The target is the DNA polymerase III delta N-terminal domain-containing protein from Patescibacteria group.

Target sequence: MIYLFSGDDTKNKLLAYEKFLKSLPAQAGLIKSFEPFFISRNNFDPMQIESFYSGGSLFSSKSAIVFSNIFEYEETRDFVLEKLGLMGASSSDFIFLEGKLNKPILDAFKKSLPTGQAGGRQVAPRMNIFELPKEKKEKFNNFLVANAFAKKDKLNMWIYFRQAMDRGVGMEELIGVLFWKIKNMLVTKNLGKFSESELKNSASRLSYLLPEARKFGHDAEAVFERFLLEAF

Starting binder: MREEFEELKRLYDEIEELFEEMDENFPEYTEDDPMPVFKKVRVLFKEFEELIDELDGTEFSEEAEEIYEKKHRLQYLVLMNI

Every statement about binding below, structures and outcomes alike, rests on computer prediction, not measurement.

Trial 1 makes the mutations E49L and E65H in the starting binder. Together they are predicted to improve binding, and the pair becomes the baseline. On helix 2, E49 lies against target E172, an unfavorable pairing of like charges; L49 removes that charge but has only marginal contact with E172 and R214. On helix 3, E65 hardly reaches target K215, whereas H65 rests against P211 and K215. Losing the E49 charge may help, though the two changes are not separated.

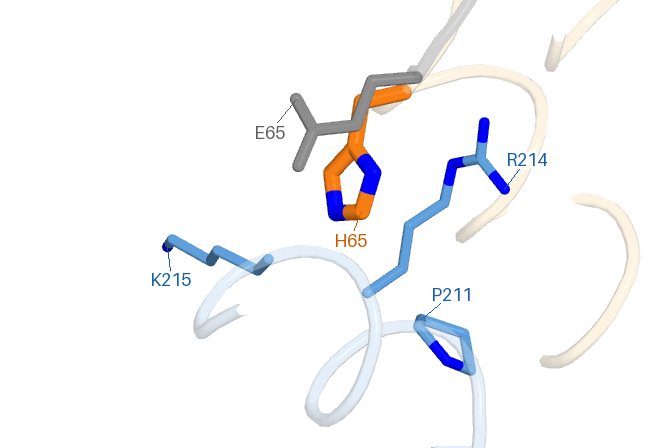
E65H on the binder, with the old side chain in gray, the new one in orange and target residues P211, R214 and K215 in blue. Throughout, dashed lines are the polar contacts of just the one model drawn; only those that persist from model to model count as bonds in the text.

Trial 2 combines F26V, in the loop before helix 2, with D53E on helix 2. The pair is predicted to impair binding, so the baseline stays. F26 covers target W180, K183 and N184; V26 is left with V187. E53 keeps the salt bridge that D53 makes with target R214, and binder I82 picks up contact with K183. The likeliest weakness is the smaller, non-aromatic side chain at 26, which covers less of the target.

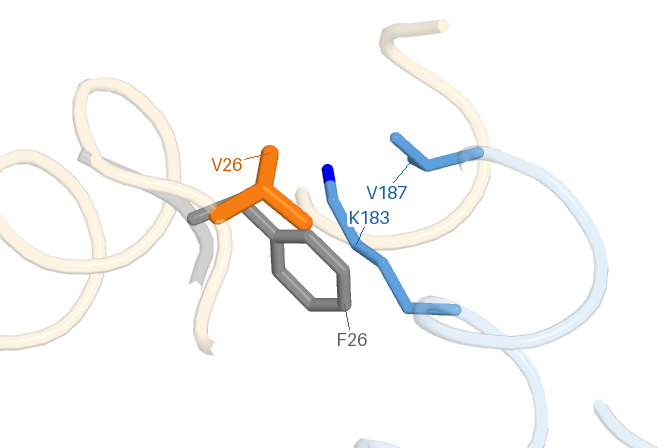
F26V, with the old binder laid onto the new pose and target residues K183 and V187 drawn.

Trial 3 pairs F26A with E31M, the latter on helix 2. The modelled interaction gets weaker, and the baseline is kept. A26 retains contact with target K183 but not with W180 or N184. M31 gains ground: it lies against F143 and K181, and its backbone hydrogen-bonds to N147, where E31 has only slight contact with N141 and N147. Elsewhere, binder F38 loses target V177. The gains at 31 evidently don't compensate, perhaps because alanine is too small to replace phenylalanine.

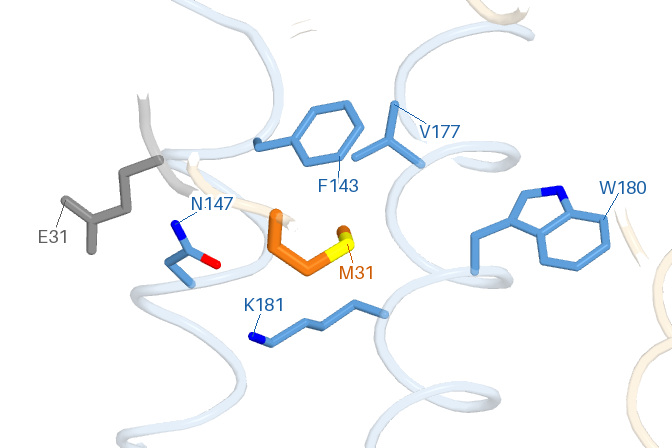
E31M, with the old binder laid onto the new pose and target residues F143, N147, V177, W180 and K181 drawn.

Trial 4 brings R42K on helix 2 and R73M on helix 3. Binding is predicted to be greatly diminished, and the baseline is unchanged. R42 forms a salt bridge with target E173, and R73 hydrogen-bonds to S207 and Y208. The variant's placement on the target is too uncertain for its new contacts to be read. K42 keeps the positive charge, while M73 loses both charge and hydrogen-bonding ability, which may matter more, but the trial can't separate them.

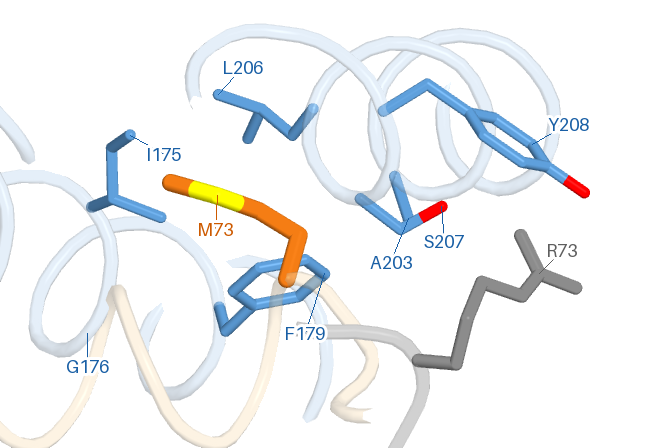
R73M, with the variant laid onto the earlier design's pose and target residues including A203, S207 and Y208 drawn.

Trial 5 tests E31L with H72R, on helices 2 and 3. The pair is predicted to impair binding severely, leaving the baseline as it was. E31 has little contact at this stage, but H72 hydrogen-bonds to target E172 and lies against S207, L210 and P211. The prediction gives no dependable arrangement for the variant. Arginine could in principle pair with E172, so charge alone doesn't account for the loss, and the contacts leave it unexplained.

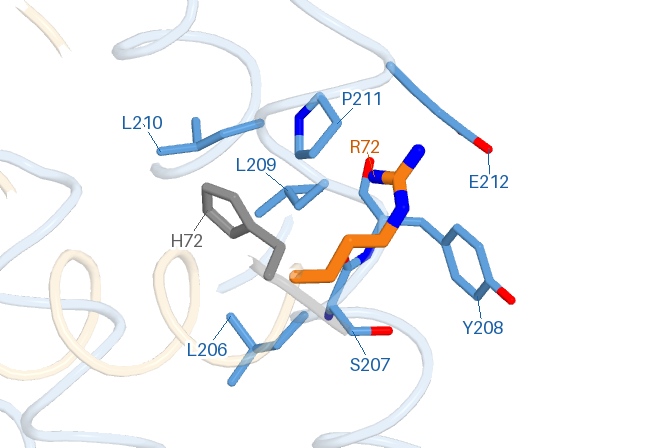
H72R, with the variant laid onto the earlier design's pose and target residues including S207, L210 and P211 drawn.

Trial 6 introduces R73T and N81E, both on helix 3. The modelled interaction becomes far weaker; the baseline remains. R73 supplies hydrogen bonds to target S207 and Y208, while N81 uses its backbone to hydrogen-bond to K183. How the variant would sit is unclear. Threonine is shorter than arginine and uncharged, so lost reach and charge at 73 may contribute, though N81E could share the blame.

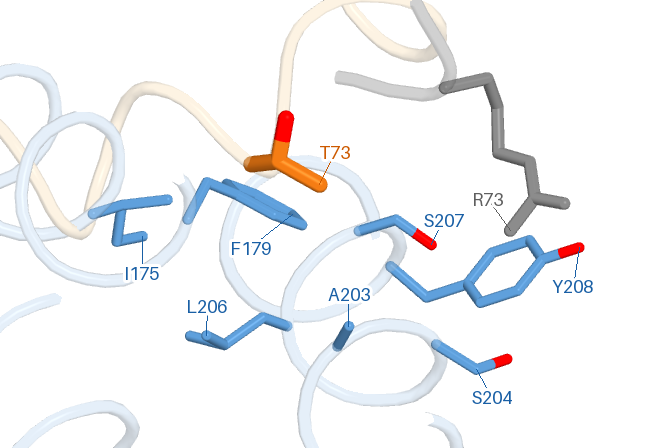
R73T, with the variant laid onto the earlier design's pose and target residues including S204, S207 and Y208 drawn.

Trial 7 applies P34A and I52M, both on helix 2. This pair is predicted to boost binding and is carried forward as the new baseline. A34 settles against target F143, which P34 only grazes. M52 stays against R214 and adds a backbone hydrogen bond to it. Binder F19, E31 and M35 also gain contact with G176, F143 and N141 respectively. The price is paid at target E172, where Y68 loses packing, K71 its salt bridge and H72 its hydrogen bond. The new contacts may outweigh those losses, but neither mutation can claim the gain alone.

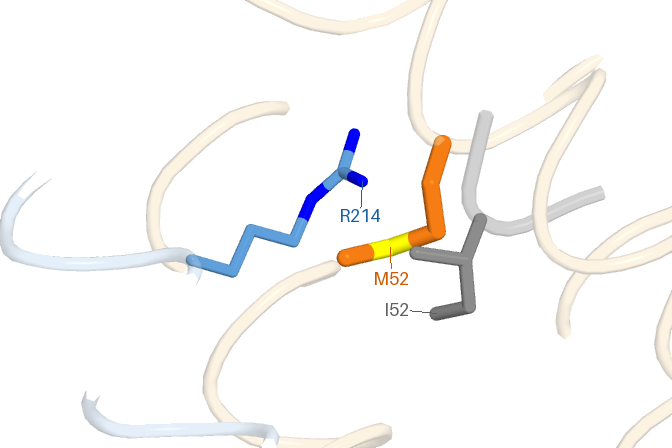
I52M, with target residue R214 drawn.

Trial 8 joins E31R on helix 2 to Y68H on helix 3. Binding is predicted to fall sharply, and the baseline stands. E31 now touches target F143 and hydrogen-bonds to N147. Y68 hydrogen-bonds to E172 and covers L210, P211 and R214. No reliable pose emerges for the variant. R31 reverses a charge, and H68 offers a smaller ring than tyrosine; either could hurt, and the trial doesn't say which.

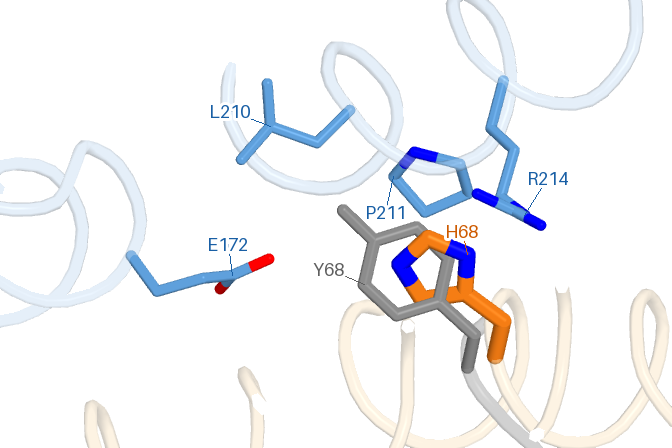
Y68H, with target residues E172, L210, P211 and R214 drawn.

Trial 9 carries three mutations: M22S on helix 1, and E31F and F38L on helix 2. Together they are predicted to impair binding badly, so the baseline is retained. M22 lies against target W180, and F38 reaches F143, E173, G176 and V177. The variant's position is not predicted with confidence. A small polar serine facing tryptophan is a plausible weakness, as is the loss of an aromatic ring at 38, but the three effects are tangled.

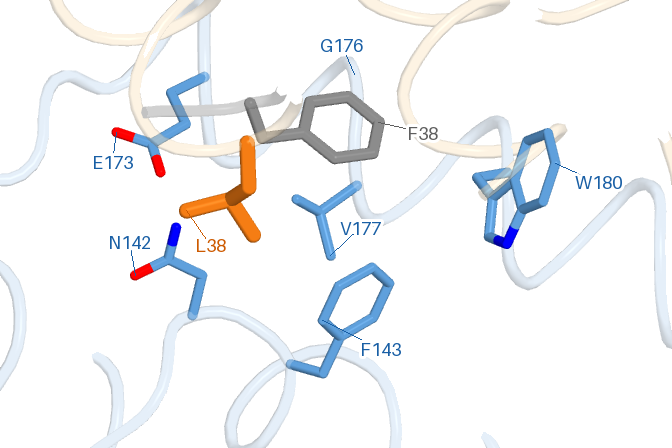
F38L, with the variant laid onto the earlier design's pose and target residues including F143, V177 and W180 drawn.

Trial 10 sets Y68R beside R73N, both on helix 3. The modelled interaction gets much weaker, and the baseline holds. R68 exchanges tyrosine's hydrogen bond to target E172 for a salt bridge, but it sits near the like charge of R214 and loses L210 and P211. N73 has no lasting contact, so the bonds to S207 and Y208 go. Binder P27, E31 and A34 gain some contacts, while F19, Y29 and F38 lose others. Repulsion from R214 may be part of the cost.

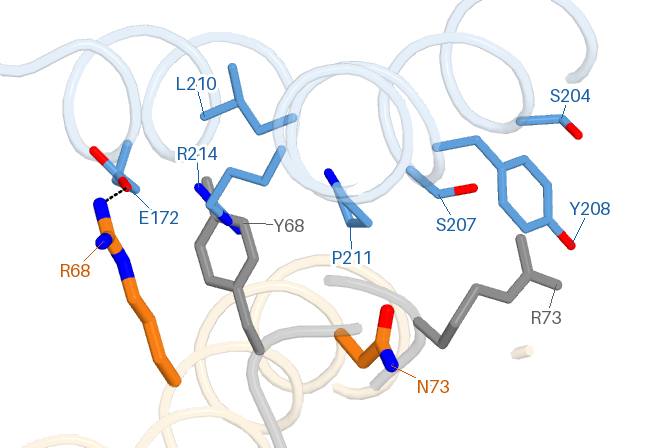
Y68R and R73N, with target residues including E172, S207, Y208, P211 and R214 drawn.

Trial 11 unites D23S on helix 1 with Y68M on helix 3. Binding is predicted to be strongly diminished; the baseline doesn't move. D23 forms a salt bridge with target K183, and Y68 serves E172, L210, P211 and R214 as before. The variant's pose can't be trusted. Serine can't supply the negative charge that K183 meets in D23, and methionine lacks tyrosine's hydroxyl, so both changes remain suspects.

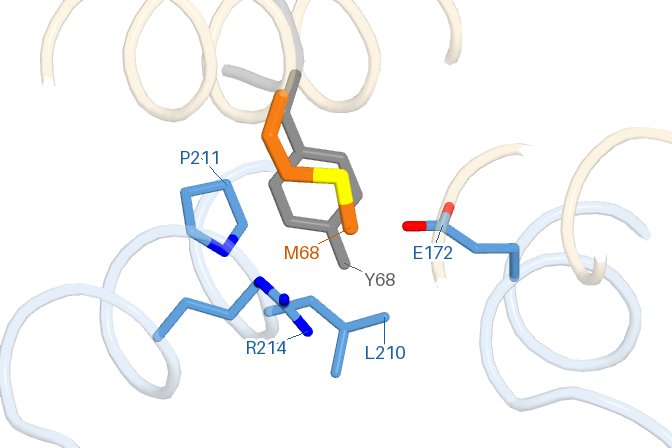
Y68M, with target residues E172, L210, P211 and R214 drawn.

Trial 12 couples M22L on helix 1 with M35Q on helix 2. The modelled interaction gets stronger, and the pair enters the baseline. L22 keeps M22's place against target W180. Q35 changes more: its side chain hydrogen-bonds to the backbone of F140 and also to N141 and N142, where M35 merely lies against N141. Binder A34 gains W180. A polar glutamine probably suits this asparagine-bearing loop, though M22L may contribute too.

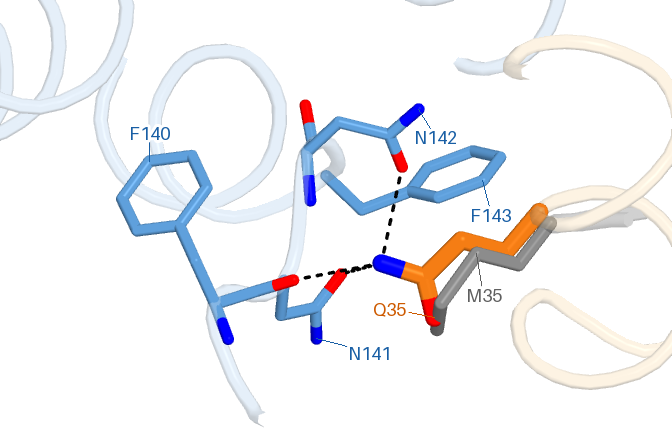
M35Q, with target residues F140, N141, N142 and F143 drawn.

Trial 13 makes A34F and F38N on helix 2 and Y76R on helix 3. The set is predicted to impair binding by a wide margin, and the baseline is kept. F34 spreads over target F143, G176, V177 and W180. F38 covers those same four and E173, but N38 keeps only a hydrogen bond to the backbone of E173. R76 retains Y76's contacts with F179, A203, S204 and S207. Binder E31 loses its bonds to N147 and K181. Swapping an aromatic for a small polar residue at 38 is a likely cost, though not an isolated one.

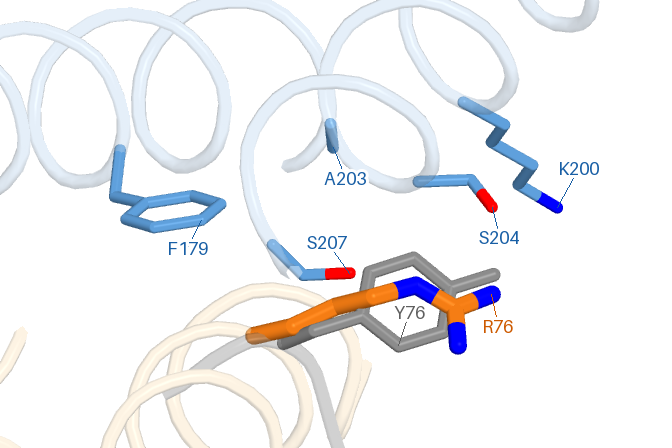
Y76R, with target residues F179, K200, A203, S204 and S207 drawn.

Trial 14 introduces K39Y and R42G on helix 2 and L74T on helix 3. Together they are predicted to improve binding, and all three join the baseline. The contacts don't explain why. Y39, like K39, has only light contact with the target; G42 gives up R42's salt bridge with E173 and its contact with V169; position 74 touches nothing steadily before or after. Binder H72 regains a hydrogen bond to E172, while Q35 loses N142 and F38 loses E173.

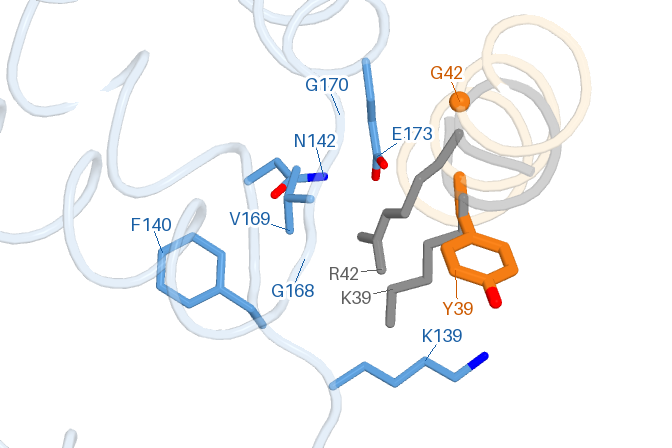
K39Y and R42G, with target residues including K139, F140, N142, V169 and E173 drawn.

Trial 15 tries E69R and M80F, both on helix 3. Predicted binding is essentially unchanged, so the baseline stays. R69 still rests against target P211 but comes near the like charge of K215. F80 touches L186 and A203 as well as K200, the one residue M80 reaches. Binder L49 and H65 gain R214, yet A34 and F38 lose F143. Gains and losses may simply cancel.

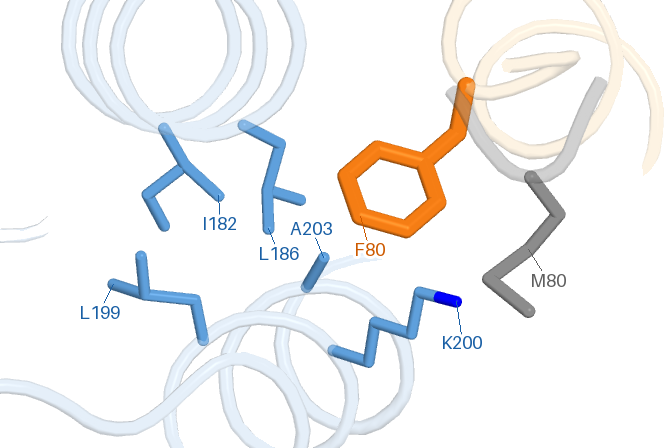
M80F, with target residues I182, L186, L199, K200 and A203 drawn.

Trial 16 combines L22K on helix 1 with E31V and G42V on helix 2. Binding is predicted to drop steeply, and the baseline survives. L22 lies against target W180; E31 touches F143, hydrogen-bonds to N147 and forms a salt bridge with K181; G42 has scant contact with E173. The variant yields no trustworthy pose. Valine can't replace E31's charge opposite K181, a reasonable suspect, but the other two changes aren't ruled out.

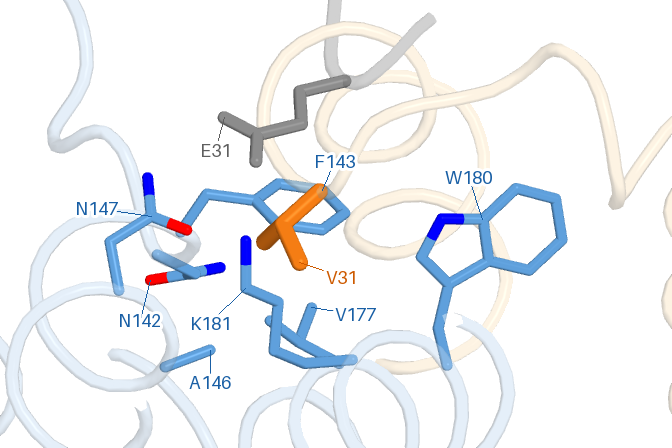
E31V, with the variant laid onto the earlier design's pose and target residues including F143, N147 and K181 drawn.

Trial 17 places R73K alongside M80F on helix 3. The modelled interaction neither strengthens nor weakens appreciably, and the baseline is left alone. In this baseline R73 only brushes target S207, and K73 does the same. F80 loses M80's contact with K200, while binder Q35 gains F143. Lysine's retained positive charge may be why position 73 tolerates this change.

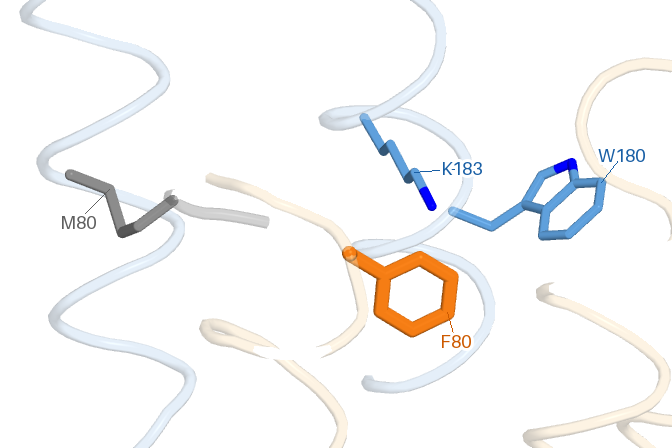
M80F, with the old binder laid onto the new pose and target residues W180 and K183 drawn.

The best design is therefore the baseline from trial 14, with nine mutations: M22L, P34A, M35Q, K39Y, R42G, E49L, I52M, E65H and L74T. It is predicted to bind far better than the starting binder.

Final binder: MREEFEELKRLYDEIEELFEELDENFPEYTEDDAQPVFYKVGVLFKEFLELMDELDGTEFSEEAHEIYEKKHRTQYLVLMNI

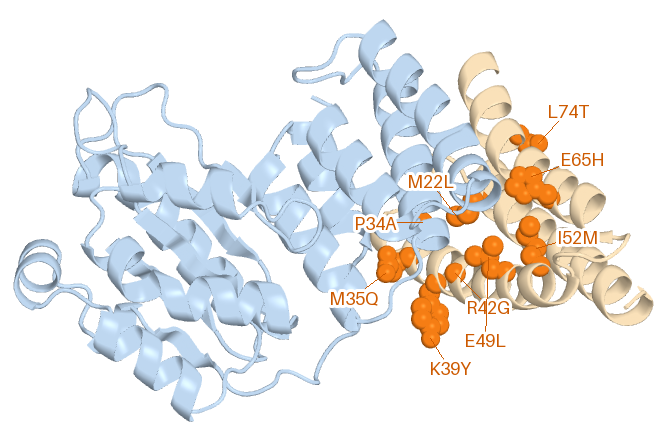
The whole final complex, with the target in pale blue, the binder in pale orange and the side chains that differ from the start as orange spheres.

The predictions favor a binder that meets this target with three kinds of surface. Around target F143, V177 and W180, they favor large aromatics at F26 and F38, a greasy L22, and a small A34 between them. Smaller replacements at 26 and 38, and serine or lysine at 22, appear only in weaker variants, always with other mutations.

Around target E172, L210, P211 and R214, Y68 seems valuable because it joins an aromatic ring to a hydrogen bond. Histidine, arginine and methionine there all coincide with large predicted losses, though never alone. H72 and H65 support this patch, and M52 and D53 engage R214.

The third need is matched polarity. D23 faces K183, E31 comes to face K181 and N147, and Q35 suits the F140–N141 loop. Every replacement tried at E31 accompanies a weaker prediction, even when M31 gains contacts. At 73, uncharged side chains go with large losses while lysine is tolerated; a positive charge looks prudent, although R73 has little contact in the final model.

Some positions are more forgiving, or less clear. M80F changes little in either of its trials. The salt bridge from R42 to E173 appears dispensable, since G42 belongs to an improved design, but that gain remains unexplained. The predictions advise against shrinking the aromatics, placing like charges together, or trusting a contact tally alone.